A minibinder for an RNA-binding S4 domain-containing protein

A tryptophan, the only one in the target chain, sat on a strand in the binding site, with a histidine-bearing loop on one side and a helix rich in basic residues on the other. The target was an RNA-binding S4 domain-containing protein from the FCB group, and the binder an 89-residue helical miniprotein. Every structure and outcome here was computed, with no measured affinity behind it.

Target sequence: MRIAQYLKLARIIKQRKVAKKACDRGMVSVAGRVVKPSHDVVVGDHILVEWPHRRVEIEVLDTPHGNVSKVRSKGLYHILQDVKLTDDALEFESLELT

Starting binder: PSVDELAKRLFEKVFGQVLEKNKAMLGPGEQVDEDDFMLVFKLKFEDELTELLKREVKSKREQERLKRKYKAKYILEALQQIKAWLASQ

In silico complex, binder last:
Amino acid sequence: MRIAQYLKLARIIKQRKVAKKACDRGMVSVAGRVVKPSHDVVVGDHILVEWPHRRVEIEVLDTPHGNVSKVRSKGLYHILQDVKLTDDALEFESLELT
Amino acid sequence: PSVDELAKRLFEKVFGQVLEKNKAMLGPGEQVDEDDFMLVFKLKFEDELTELLKREVKSKREQERLKRKYKAKYILEALQQIKAWLASQ
Repeated sequence: MRIAQYLKLARIIKQRKVAKKACDRGMVSVAGRVVKPSHDVVVGDHILVEWPHRRVEIEVLDTPHGNVSKVRSKGLYHILQDVKLTDDALEFESLELT
Repeated sequence: PSVDELAKRLFEKVFGQVLEKNKAMLGPGEQVDEDDFMLVFKLKFEDELTELLKREVKSKREQERLKRKYKAKYILEALQQIKAWLASQ
């Protein structure tokens, strides 16, 4: 299963075209390497997704071949880390870029 | 208008567009998700900002400087505004 499809199936990124664009922008990594939206996902993969204000890392538990309910989608992965950046941390980073 | 004012107007336009799109996709009992909003906002704003700066700024070096400046500024602003909007619901 391709990573953009998996991210949508798992409801981590709710639109497949948004997931593809996130991959193209370097916001999705597998085993520490940025991947293309066509990257194949296998059980046991560690996927890191970096939102502007949140960092989530998961371990893949299942890659089913059909659609799943919202409730069952949470069983497709195990959260390894989930860190939200504070407003202060984001403000500090914006000042460093000027 | 200055490039600063154009970037501000662009931010206001994109913020409103992304919020309305996220609201339109809600099912019964659902609320706009902060993470979804921020991701879609970032991607759309960056695309449109790149095109704005290509039109308004001659120097590619200055385009990249301003792109980084406005991205940092308006990502933070978007996060603050979406949090406030969600709290008001």

At the start, binder helix 2 laid L39 against target I13, V18, M27 and W51, while its acidic residues paired with target K14, K21, R25 and R54. Helix 3 reached target H53 and the helix carrying D87, E91 and S94. Each round mutated the best design so far.

The interface after the first round, L39F/K83T, was predicted to be far less stable. Binder L39 had occupied the hydrophobic patch and K83 had formed a salt bridge with target D87, but the variant could not be placed reliably. Crowding by the ring, the lost charge or both may have been responsible, and the starting design stayed.

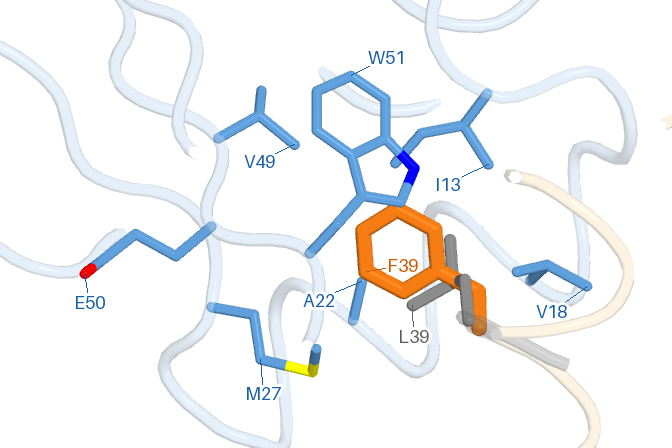
L39F beside target I13, V18, M27 and W51, with the old side chain gray, the new one orange and target residues blue. Only one of the repeated predictions is pictured each time, with dashes for its possible hydrogen bonds; a bond that most other predictions lack is treated as absent in the text.

With D35F/Q80K applied, modelled binding was enhanced. On helix 2, F35 gave up the aspartate's hydrogen bond to target H53 and salt bridge to R54, lying instead against H53, R54 and K84. On helix 3, where Q80 had no steady partner, K80 paired with target E91. Either change could have supplied the gain, and both were carried forward.

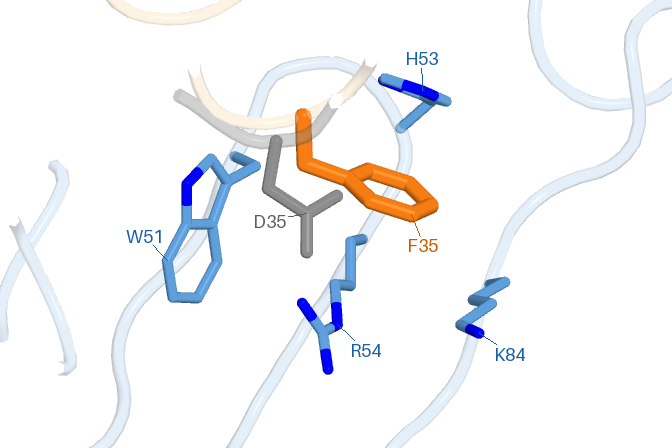
D35F with target W51, H53, R54 and K84.

G29E/V40Q gave a predicted binder poorer than the best design so far, and was dropped. Binder loop position 29 made no lasting contact either way. On helix 2, Q40 kept the valine's contact with target V18 and added a hydrogen bond to Q15, so the contacts did not explain the decline.

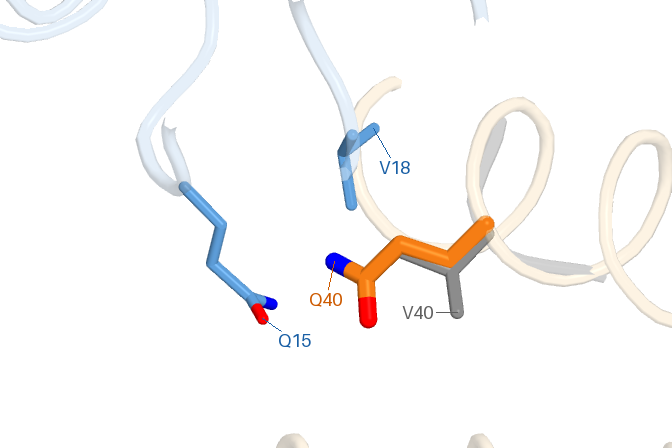
V40Q next to target Q15 and V18.

After L39I/L79G, the computed interface was less stable. Binder I39 retained target I13, V18 and W51 but lost M27, while glycine removed the packing of binder L79 against target H53 and L90. Thinner packing, or a helix 3 loosened by glycine, could account for this, and neither mutation was kept.

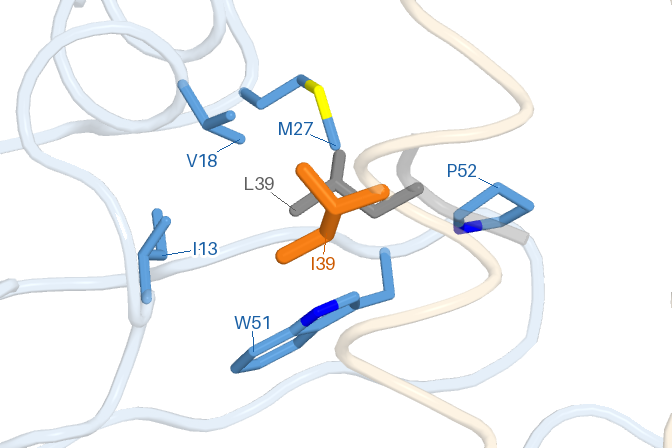
L39I among target I13, V18, M27 and W51.

With F35L/D47N, binding was expected to fall sharply. Binder L35 still lay against the target's H53 loop, but N47 offered only a hydrogen bond to target R25, where D47 had formed salt bridges with K21 and R25. The binder's own K21 also came near target K21. I suspect the poorer charge balance, although the mutations were not separated, and both were discarded.

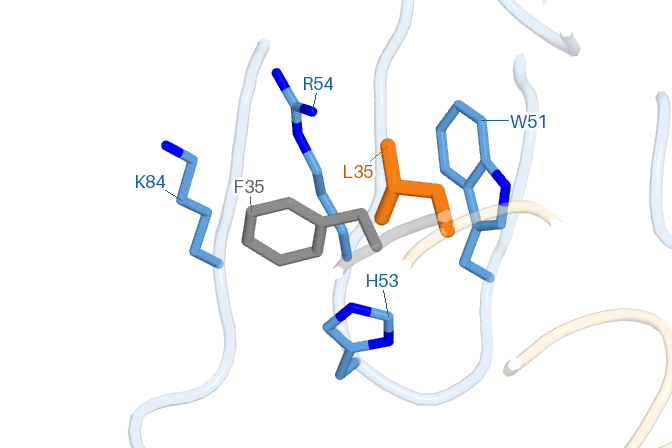
F35L with target W51, H53, R54 and K84.

L39Y alone made a far poorer binder in the prediction and was rejected. The leucine's hydrophobic contacts gave way to a model with no dependable pose. The space between target I13, V18, M27 and W51 probably could not accommodate a bulky aromatic ring.

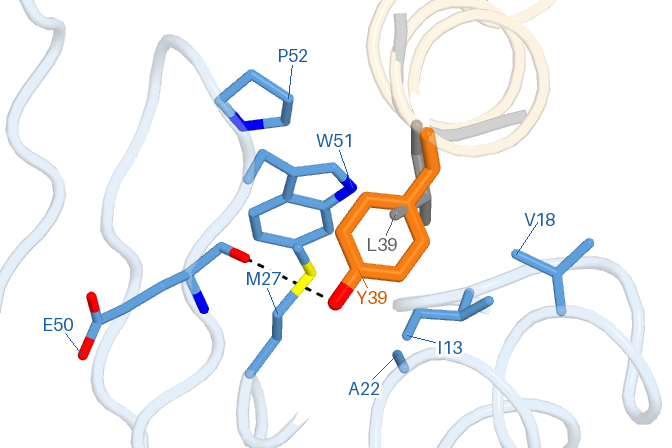
L39Y among target I13, V18, A22, M27 and W51.

The interface after F35S/K83R was predicted to be less stable. Binder S35 hydrogen-bonded to target W51, H53 and R54, and R83 preserved the lysine's salt bridge to target D87. The new hydrogen bonds, which compete with water, may not have repaid the phenylalanine's lost packing. The pair was set aside.

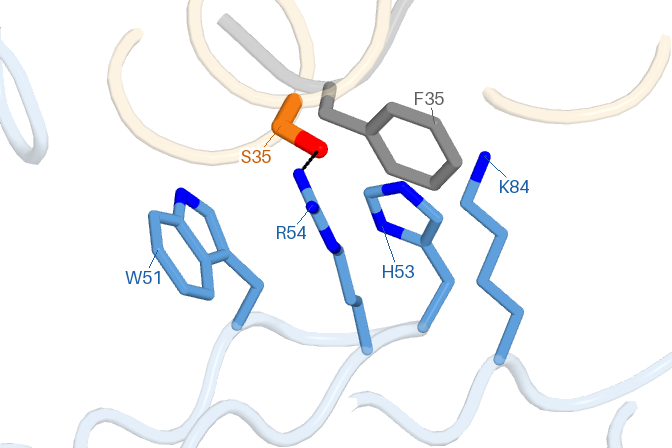
F35S beside target W51, H53, R54 and K84.

With L43F applied, computed binding was roughly maintained. Binder L43, on helix 2, had rested on target K21 and R25, and the ring extended that footprint to V18, A22 and M27. The wider contact brought no evident benefit, so leucine stayed.

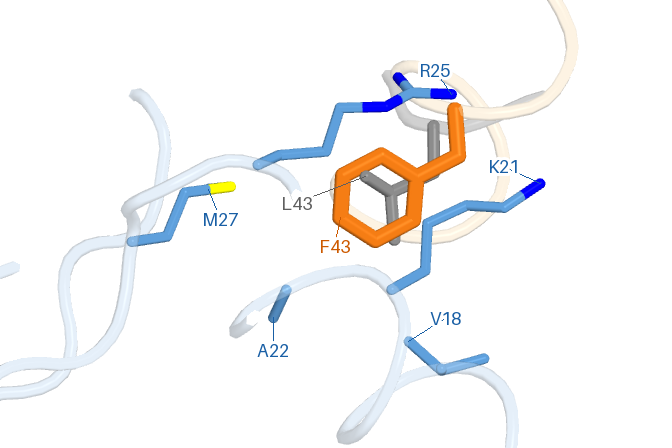
L43F with target V18, K21, A22, R25 and M27.

F35M/L43A yielded a poorer predicted binder and was not kept. Binder M35 lay against target W51, H53 and R54, and A43 still touched target K21 and R25, but the pose shifted. Binder D47 lost its salt bridge to target K21, and binder D33 replaced D36 as the charged partner of target K14. The cost may have lain in that rearrangement.

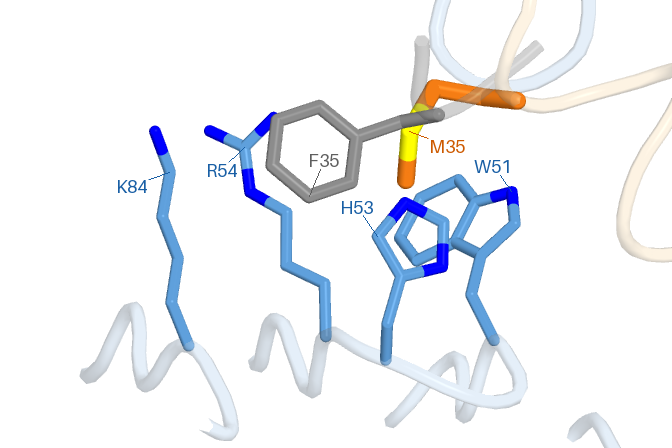
F35M near target W51, H53, R54 and K84.

After L39F/L79K, the modelled interface was far less stable. Both leucines had made nonpolar contacts, L79 with target H53 and L90, and no credible pose survived their replacement. The lysine may have contributed, but every aromatic tried at binder position 39 had now ended this way. Both leucines stayed.

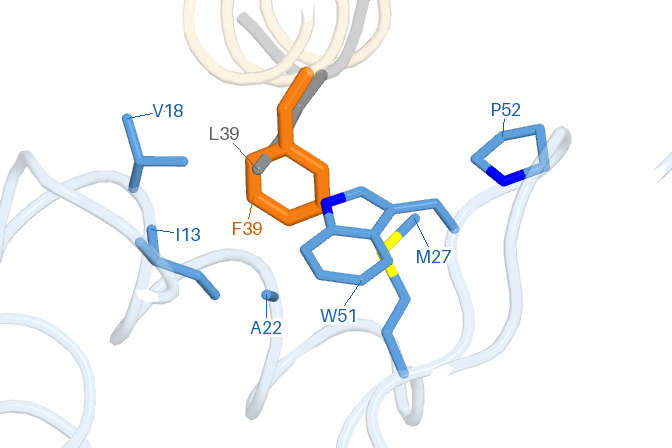
L39F amid target I13, V18, M27, W51 and P52.

With K83R alone, binding was expected to remain about the same, and the mutation was not adopted. Binder K83 had packed and paired with target D87, whereas R83 only grazed H53, L85, T86 and D87. That salt bridge therefore seemed dispensable, and F35S became the likelier cause of the earlier F35S/K83R decline.

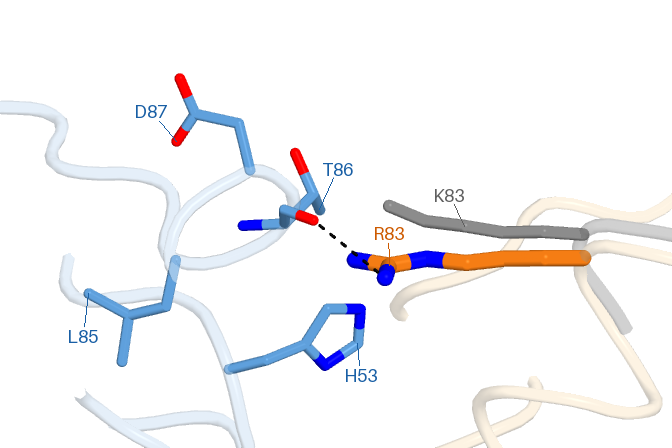
K83R with target H53, L85, T86 and D87.

F35D/K71M was predicted to be on par with the best design so far, which stayed in place. Binder D35 recovered its hydrogen bond to target H53 and salt bridge to R54, while position 71 on helix 3 had no steady partner before or after. Aspartate thus seemed a fair substitute for phenylalanine, hinting that Q80K had supplied the earlier gain, though K71M clouded the comparison.

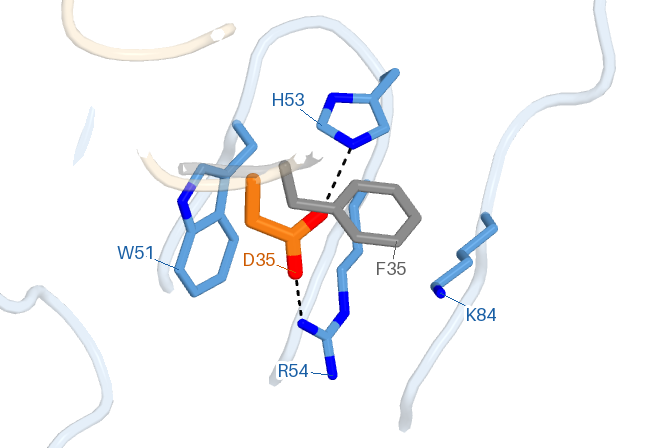
F35D beside target W51, H53, R54 and K84.

The interface after E34H/L43Y was computed to be far less stable. On helix 2, E34 had hydrogen-bonded to target H53 and L43 had lain on target K21 and R25, but the variant had no trustworthy placement and was dropped. Since phenylalanine had been tolerated at 43, ring size alone seemed an unlikely cause, leaving the hydroxyl or the change at 34 as suspects.

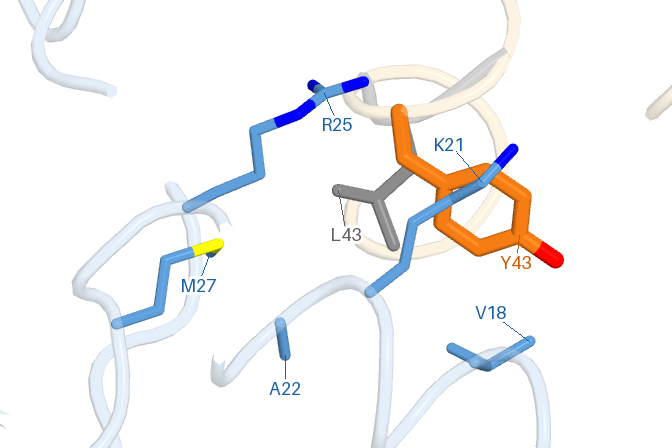
L43Y laid onto the earlier design's pose, with target V18, K21, A22, R25 and M27.

With L43P/K83R applied, predicted binding was enhanced, and both mutations were carried forward. Binder P43 kept the leucine's contact with target R25 but not K21, and R83 paired with target D87. On helix 1, M25 gained contacts with target Q15, K17 and V18, while binder D36 lost its salt bridge to target K14. Because K83R alone had changed little, proline was the likelier contributor. It usually disrupts helices, but here a bend may have seated the binder better.

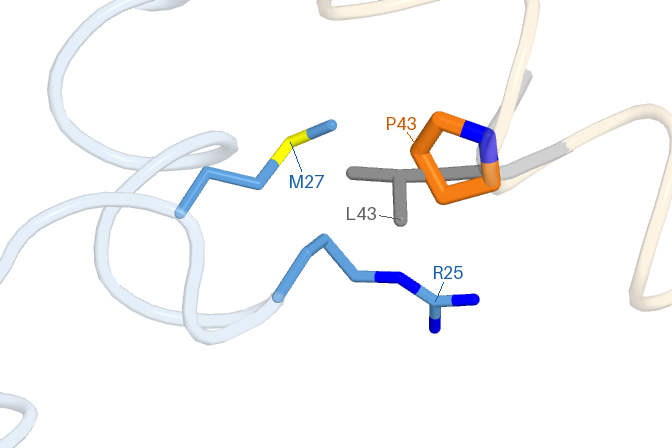
L43P with target R25 and M27, the old binder laid onto the new pose.

K42H made a better predicted binder and became the best design so far. On helix 2, histidine rested against target P52 just as lysine had. Elsewhere, binder D36 gained packing against target I13, and binder I75 against target P52 and L90, while some other contacts were lost. Removing a positive charge near target R25 may have helped, but the direct contact did not explain the gain.

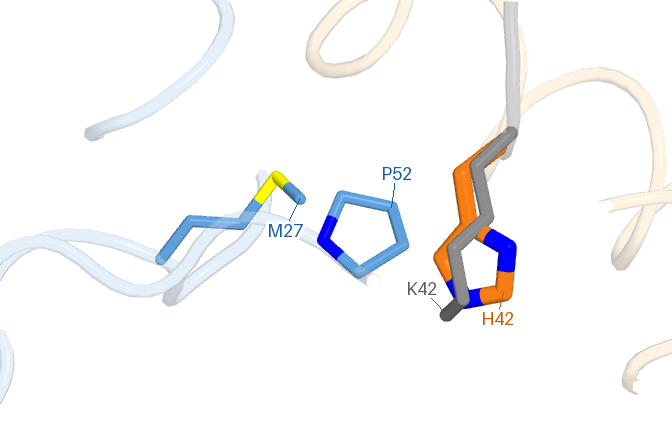
K42H next to target M27 and P52.

After D33E/D47M, the modelled interface was far less stable, and both mutations were discarded. Binder D33, in a loop, had formed a salt bridge with target K14, and binder D47 one with target R25. The variant had no reliable pose. As glutamate preserved the charge at 33, neutralizing 47 was the more plausible cause, echoing the round with D47N.

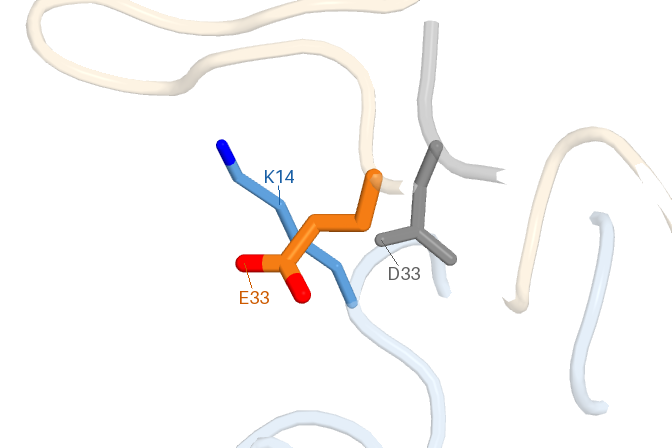
D33E beside target K14.

The best design overall carried D35F/K42H/L43P/Q80K/K83R. It was predicted to bind far better than the start, with a confidently modelled interface.

Final binder: PSVDELAKRLFEKVFGQVLEKNKAMLGPGEQVDEFDFMLVFHPKFEDELTELLKREVKSKREQERLKRKYKAKYILEALKQIRAWLASQ

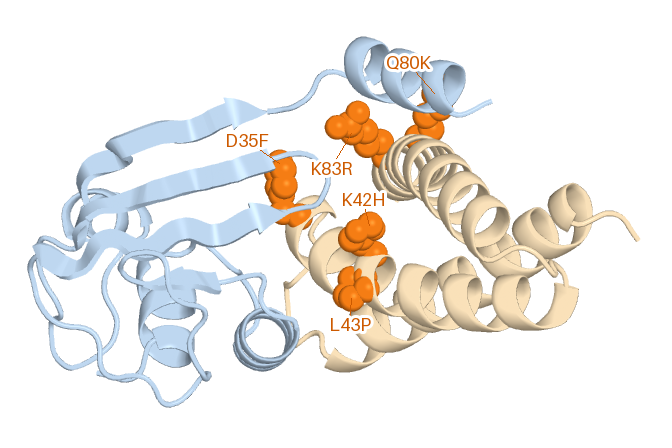
The final complex, with the target pale blue, the binder pale orange and side chains that differ from the start as orange spheres.

The predictions favored a binder with leucine at 39, seated against target I13, V18, A22, M27 and W51, and acidic residues around it. Binder D47 faced target R25, D33 faced target K14, and E34 hydrogen-bonded to target H53. At binder position 35, either phenylalanine's packing or aspartate's polar bonds suited target H53 and R54. Histidine was preferred at 42 and, alongside R83, proline at 43. On helix 3, the favored designs kept L79 against target H53 and basic residues at 80 and 83 near the target's acidic helix, although the K80 salt bridge was absent from the final model.

The clearest thing to avoid in these predictions was an aromatic ring at binder position 39. Designs also fared worse with a neutral residue at 47, histidine at 34, glycine or lysine at 79, or leucine, methionine or serine at 35, though each of those came with a second mutation and is a less certain warning.